Student: The target is an FeS cluster biogenesis domain-containing protein from Halomonas.

Target sequence: MSENPIEITPAAAAHIKDNGGVVTVRLAPRHGCCGGVASLAIAEPRAPDVPADYANFDLGGIRLFIAHELVGEGLRIDCEGWWKLRRLYVDGAAVQTPRQH

Starting binder: GSSAERRARWAEILRRELRRAGLDVDRFESQEAIRAYDRLLSLFELASEIIENPKSEADAILARAYLIYRFREFIRKYA

Modelled complex:
Amino acid sequence: MSENPIEITPAAAAHIKDNGGVVTVRLAPRHGCCGGVASLAIAEPRAPDVPADYANFDLGGIRLFIAHELVGEGLRIDCEGWWKLRRLYVDGAAVQTPRQH
Amino acid sequence: GSSAERRARWAEILRRELRRAGLDVDRFESQEAIRAYDRLLSLFELASEIIENPKSEADAILARAYLIYRFREFIRKYA
């Protein structure tokens, strides 16, 4: 369990398998609050442009490419939405504290 | 590319609509709110493909209805 690079919920696993069985987890710059650009972990149901830049795992028939700095950080891939409007996202799971950083 | 330009266009539209509802995303103070905004924007991107090129009128109606629902829930939580 602690050796898993990232958790994948059943909903996310189903969505990944429906889209070819490959998922990439990486940091992406996002426009956020406070006048700045935030970096957020994101999950994409496809292979990365440069696979050699990523750690590579096989998780129950899912091919995971994950940025090295995100491996084993207690992150979770989940899926939200409805019908054709489902999309993967990455959430932190292990210890939740009020955000003030 | 064009994917990044599409996301930027939707980000401008969504920011404008949120401001009309009293929310300024640049003033969000929590990572959870920032992540929630990112998920909402991603939903708009995804739904726009269905709305702009629907396989049926029912699909466009359903996608638009879900967007409205998610937008209203976001306003309820963060306004």
């Amino acid at each position: 369990m602690s050796e898993n690079p990232i958790e994948i919920t059943p909903a996310a696993a189903a969505h990944i398998k429906d889209n070819g069985g490959v998922v990439t987890v990486r940091l992406a710059p996002r426009h956020g609050c406070c006048g700045g650009v935030a970096s957020l972990a994101i999950a994409e149901p496809r292979a990365p442009d440069v696979p050699a830049d990523y750690a590579n795992f096989d998780l129950g028939g899912i091919r995971l490419f994950i940025a090295h700095e995100l491996v084993g950080e207690g992150l979770r891939i989940d899926c939200e939405g409805w019908w054709k409007l489902r999309r993967l996202y990455v959430d932190g799971a292990a210890v939740q504290t009020p955000r003030q950083h | 590319g064009s994917s990044a330009e599409r996301r930027a266009r939707w980000a401008e539209i969504l920011r404008r609509e949120l401001r009309r509802a009293g929310l300024d995303v640049d003033r969000f103070e929590s990572q959870e709110a920032i992540r929630a905004y990112d998920r909402l924007l991603s939903l708009f991107e995804l739904a726009s493909e269905i709305i702009e090129n629907p396989k049926s009128e029912a699909d466009a109606i359903l996608a638009r209805a879900y967007l409205i629902y998610r937008f209203r829930e976001f306003i309820r939580k963060y306004a």

All structures and binding effects here are computed, not measured.

The first round changes the binder's R to H at position 7 and D to V at position 38. What happens?

Tutor: Predicted affinity is lower than for the starting design, our reference. In helix 2, D38 forms a salt bridge with target R30 and rests against target L40; valine keeps only the L40 contact. In helix 1, H7 removes a like-charge pairing with target R30 and hydrogen-bonds to the backbone of target H31. Losing the bridge may outweigh that relief, though neither mutation is tested alone.

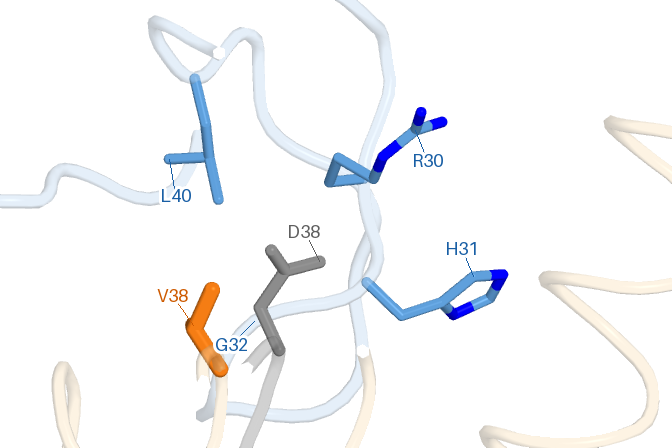
D to V at position 38 near target R30 and L40, with the old side chain gray, the new one orange and target residues blue. Only one of the repeated predictions is pictured each time, with dashes for its possible hydrogen bonds; some don't hold up in repeat predictions, and the text doesn't count them.

Student: What about D to Y at position 26 with F to L at position 28?

Tutor: The modelled interaction is about the same, so the reference stays. Before and after, these loop positions only graze the target stretch from G32 to G35, which may leave little to gain or lose.

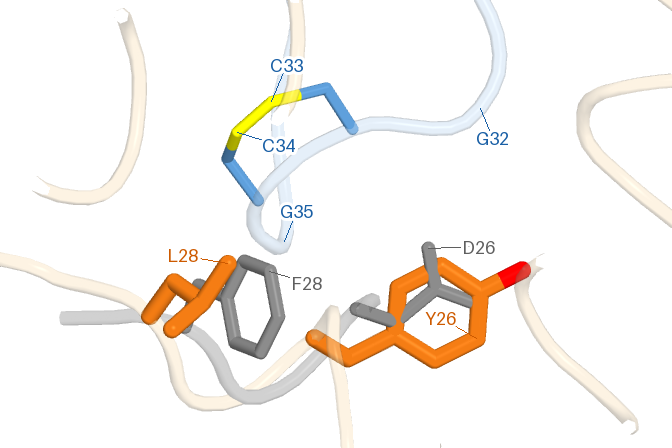
D to Y at position 26 and F to L at position 28, beside target G32 through G35.

Student: Next come R to L at position 27, Q to Y at position 31 and Y to W at position 66.

Tutor: That variant is predicted to bind more weakly. L27 brushes target C33, while Y31 gains packing with target L40 and A94 and a hydrogen bond to the backbone of target A41. In helix 3, W66 keeps target W82 and L85 but loses G81. The larger ring may fit poorly there, although the blame could be shared.

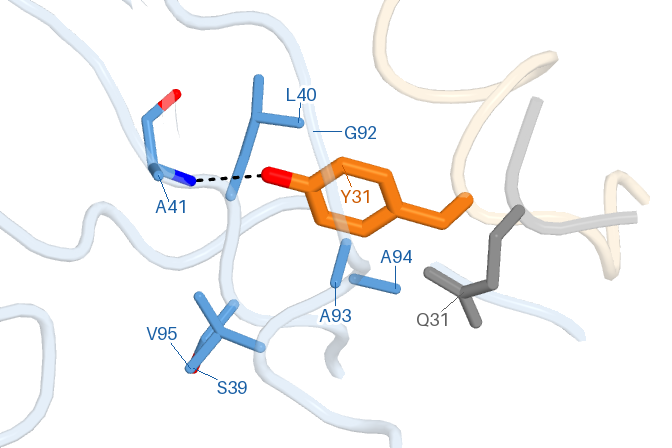
Q to Y at position 31, near target L40, A41 and A94.

Student: And E to M at position 32 alone?

Tutor: Predicted affinity is essentially unchanged. Neither side chain at this helix 2 position keeps in contact with the target, and the mutation is not retained.

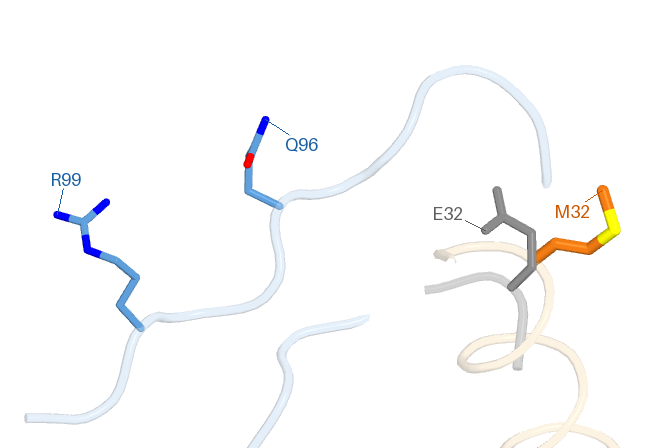
E to M at position 32, with target Q96 and R99.

Student: How do R to N at position 39 and L to Y at position 43 fare?

Tutor: The modelled interaction gets weaker. Binder R39 lies against target E80 and Y89 and pairs its charge with E80; the short, neutral asparagine instead hydrogen-bonds to target R87. Y43 keeps leucine's contact with target L85 and adds others, including hydrogen bonds to the backbone of target E80 and G81. Those gains may not repay the lost salt bridge.

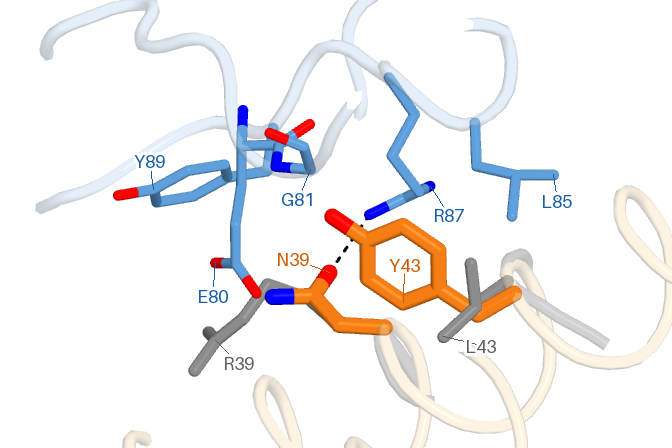
L to Y at position 43 and R to N at position 39, near target E80, G81, L85, R87 and Y89.

Student: What comes of D to Y at position 38, L to Q at position 62 and A to K at position 63?

Tutor: Predicted affinity is far lower, and the binder cannot be placed reliably. In the reference, D38 pairs with target R30, L62 sits against target W82 and W83, and A63 skims target W83 and L85. Removing a salt bridge while bringing polar groups to a hydrophobic patch plausibly harms both regions.

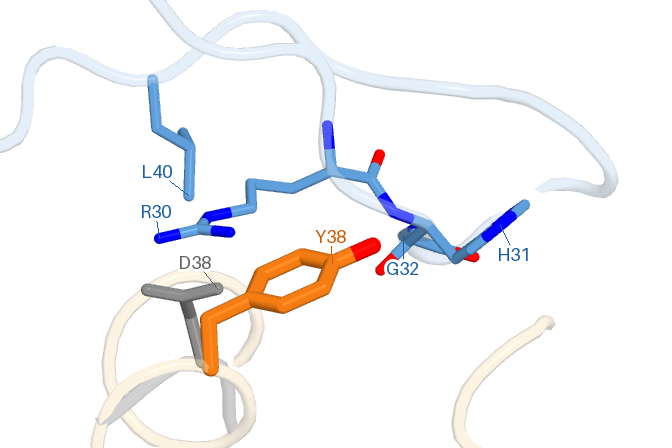
D to Y at position 38, with the variant laid onto the reference pose near target R30 and L40.

Student: Now take D to L at position 26, L to I at position 46 and L to F at position 62.

Tutor: This design is predicted to bind more weakly. Position 26 still only grazes the target, F62 keeps both target tryptophans, and I46 touches target R87 as well as L85. Binder S42 loses target R87, however, and binder A47 loses target L85. The altered shapes may disturb how helix 2 sits.

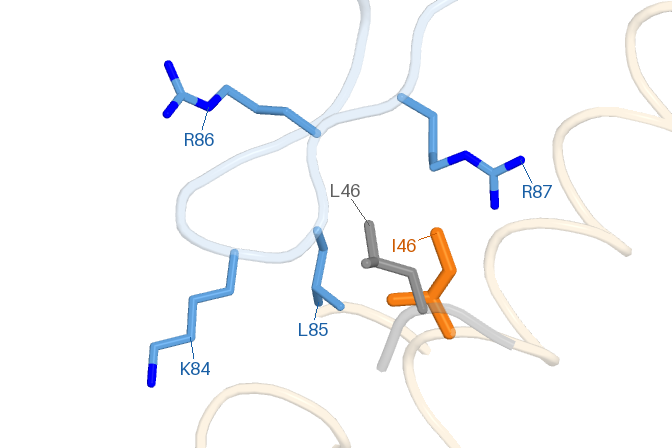
L to I at position 46, beside target L85 and R87.

Student: What about A to L at position 47 with R to Q at position 70?

Tutor: The modelled interaction gets much weaker, with no trustworthy arrangement of the complex. In the reference, little A47 fits against target L85, and R70 in helix 3 forms a salt bridge with target E80. Leucine could crowd the first site, and glutamine lacks the charge for the second.

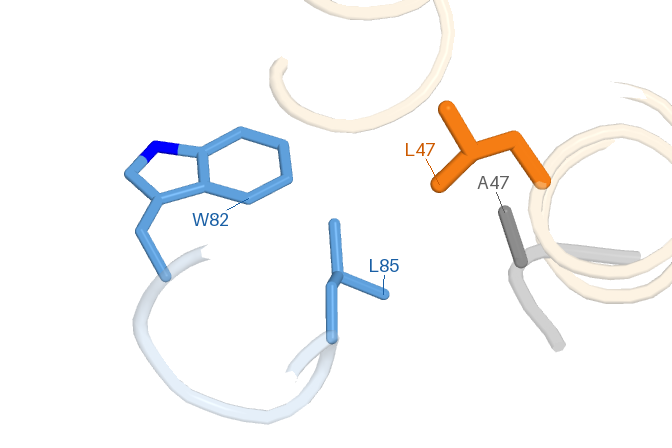
A to L at position 47, with target W82 and L85.

Student: And E to D at position 29, L to R at position 43 and Y to H at position 66?

Tutor: Predicted affinity is lower. D29 just reaches target C33. Position 43 trades packing against target L85 for a salt bridge with target E80, and H66 keeps target L85 but loses G81 and W82. Binder A47 and L62 also lose hydrophobic contacts, so the extra charge pair seems a poor exchange.

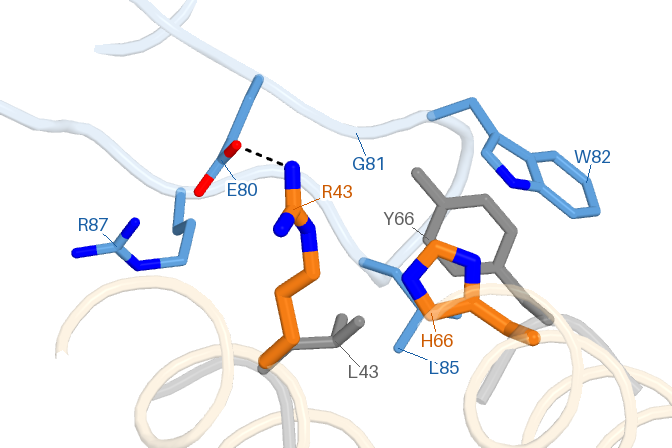
Y to H at position 66 and L to R at position 43, near target E80, G81, W82 and L85.

Student: What does S to Y at position 42 do?

Tutor: The binder is predicted to bind more weakly. Both side chains touch target R87 from helix 2, so the contacts do not explain the decline.

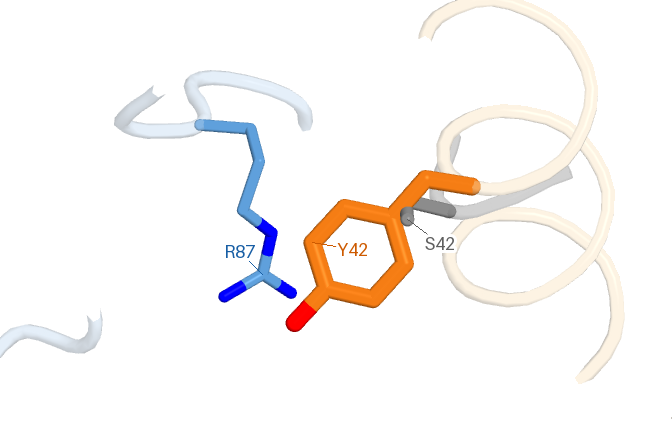
S to Y at position 42, beside target R87.

Student: How about R to E at position 7?

Tutor: Predicted affinity stays about level. Glutamate replaces the like-charge pairing with a salt bridge to target R30 and hydrogen-bonds to the backbone of target H31. That looks favorable, but the cost of shedding water can cancel such gains. The starting design remains the reference.

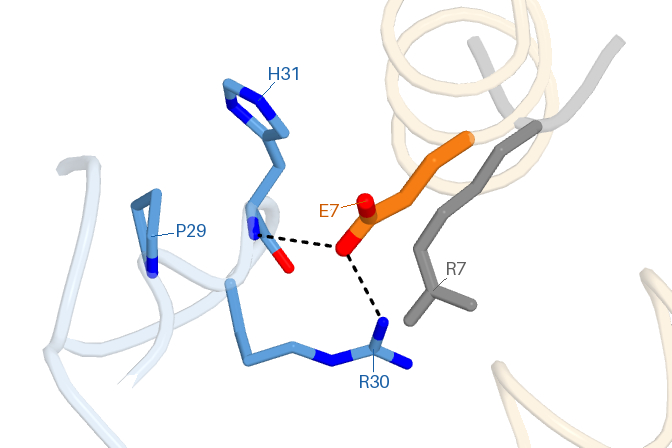
R to E at position 7, near target R30 and H31.

Student: And E to L at position 32?

Tutor: The modelled interaction gets stronger, and this becomes the reference. Like glutamate, L32 has no lasting target contact. Elsewhere, binder V25 and Y37 settle against target H31 and binder I34 against target G32, while binder L43 loses target L85. The benefit appears indirect, and charge removal alone seems insufficient, since methionine makes no clear difference.

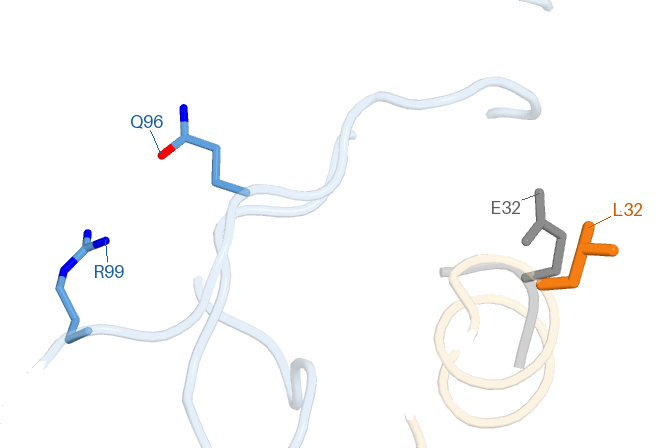
E to L at position 32, with target Q96 and R99.

Student: From there, what about F to I at position 28, Q to A at position 31 and Y to F at position 66?

Tutor: Predicted affinity is much lower, and the new pose is too uncertain to interpret. In the reference, F28 shares a backbone hydrogen bond with target C34, Q31 grazes target V95, and Y66 covers target G81, W82 and L85. A reshaped loop or the missing tyrosine hydroxyl might matter, but this round cannot separate the mutations.

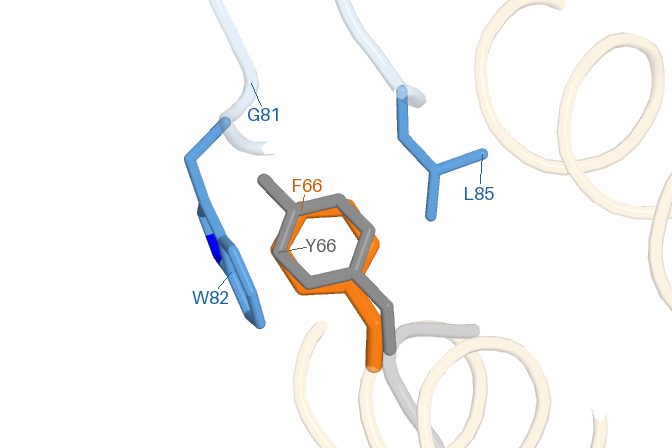
Y to F at position 66, with target G81, W82 and L85.

Student: Next are A to L at position 58, D to E at position 59 and L to A at position 67.

Tutor: This variant is predicted to bind more tightly, so all three helix 3 mutations join the reference. E59 keeps aspartate's contact with target W83 and salt bridge with target K84; positions 58 and 67 have no persistent target contact either way. The longer acid may reach more comfortably, but the contacts show no clear cause.

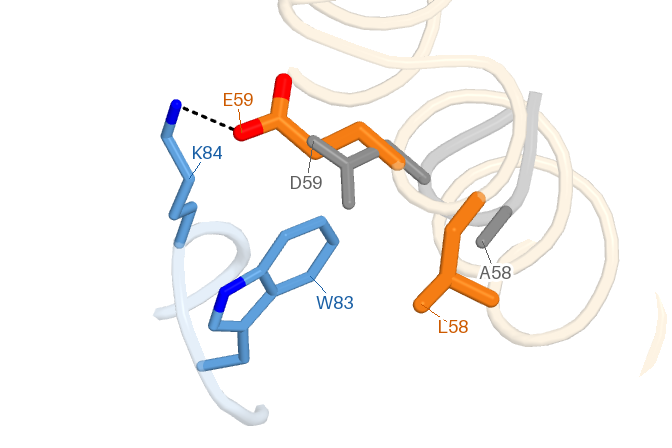
D to E at position 59 and A to L at position 58, with target W83 and K84.

Student: What happens with F to L at position 28 by itself?

Tutor: The modelled interaction gets weaker. Phenylalanine brushes target C33 and C34, leucine only C34. Nearby, binder V25 leaves target H31 and forms a backbone hydrogen bond with target C34, suggesting that the ring helps position the loop in this particular reference.

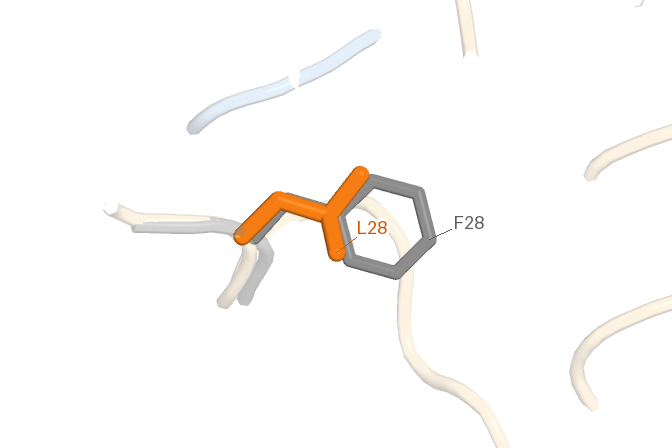
F to L at position 28, with no target residue close enough to draw.

Student: And Q to L at position 31 with L to A at position 46?

Tutor: Predicted affinity is higher, and both are carried forward. Position 31 gives up target V95 and only skims target L40 and Q96. A46 keeps target R87 but releases L85. Meanwhile, binder I34 gains target L40 and binder A47 regains target L85, so helix 2 may seat better, through either mutation or both.

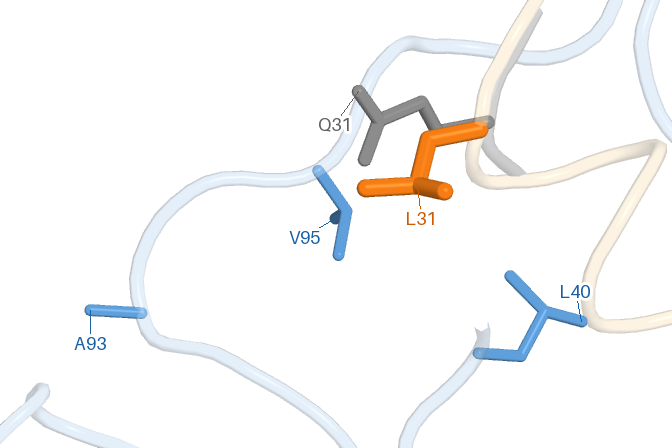
Q to L at position 31, near target L40, A93 and V95.

Student: How do Y to N at position 66 and A to V at position 79 fare?

Tutor: The design is predicted to bind far more weakly. N66 still touches target W82 and L85 but loses G81, while position 79, at the binder's end, remains out of steady contact. Losing the broad aromatic surface is the likelier cause, though it is not isolated.

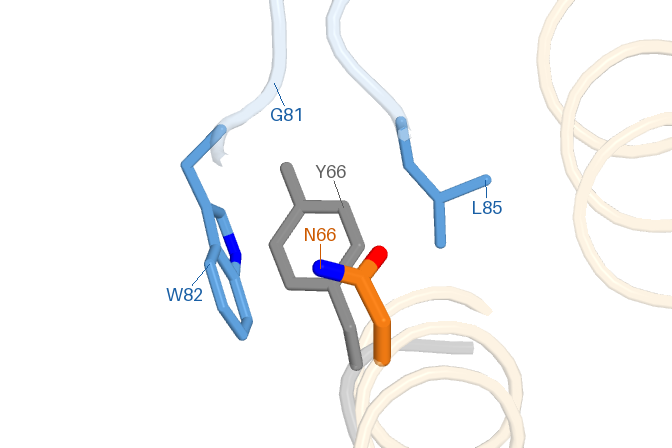
Y to N at position 66, beside target G81, W82 and L85.

Student: What about F to L at position 28 with F to V at position 44?

Tutor: Predicted affinity hardly moves, and the reference stands. Position 28 grazes target C33 and C34 either way, and position 44 in helix 2 makes no regular contact. The cost of L28 thus seems to depend on the surrounding sequence.

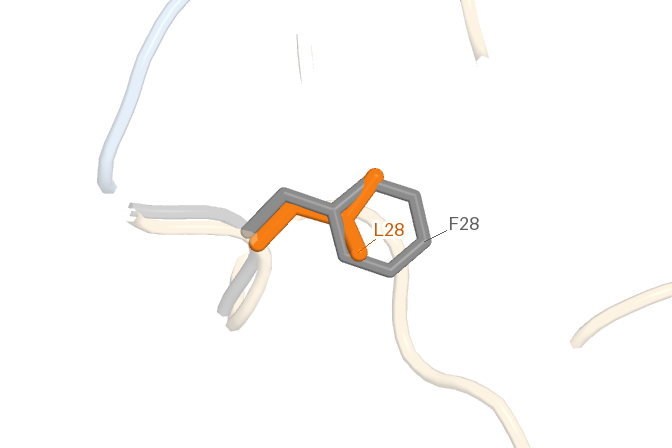
F to L at position 28, with no target residue within drawing range.

Student: Which design is best overall?

Tutor: The current reference, carrying L31, L32, A46, L58, E59 and A67. It is predicted to bind far more tightly than the start, with a confidently modelled interface.

Final binder: GSSAERRARWAEILRRELRRAGLDVDRFESLLAIRAYDRLLSLFEAASEIIENPKSELEAILARAYAIYRFREFIRKYA

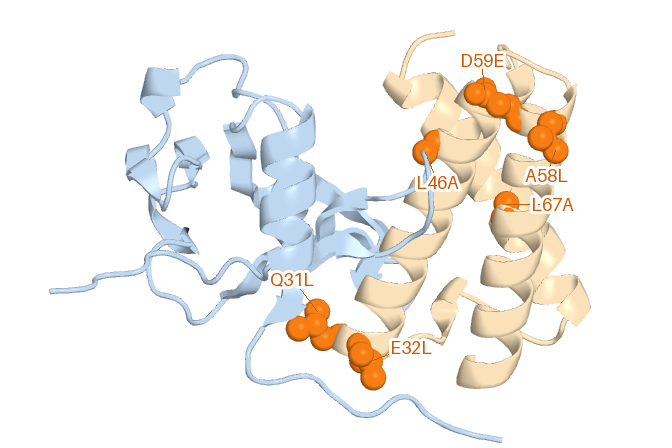
The whole final complex, with the target pale blue, the binder pale orange and side chains that differ from the start as orange spheres.

Student: What does this target want from a binder?

Tutor: The predictions favor hydrophobic cover for target W82, W83 and L85, supplied by binder L43, A47, I50, L62 and Y66. Around it they favor matched charges: acids at binder positions 38 and 59 for target R30 and K84, and arginines at 39 and 70 for target E80 and at 35 for target D91. Binder V25, I34 and Y37 add nonpolar packing along target H31 to C33.

They disfavor replacing binder Y66, removing the charges at 38, 39 or 70, or enlarging 42, 43 or 47, although among these only position 42 is changed alone. Small A46 and leucines at 31 and 32 belong to the favored design despite little direct contact, so judge a mutation by how the whole modelled interface responds as well as by what it touches.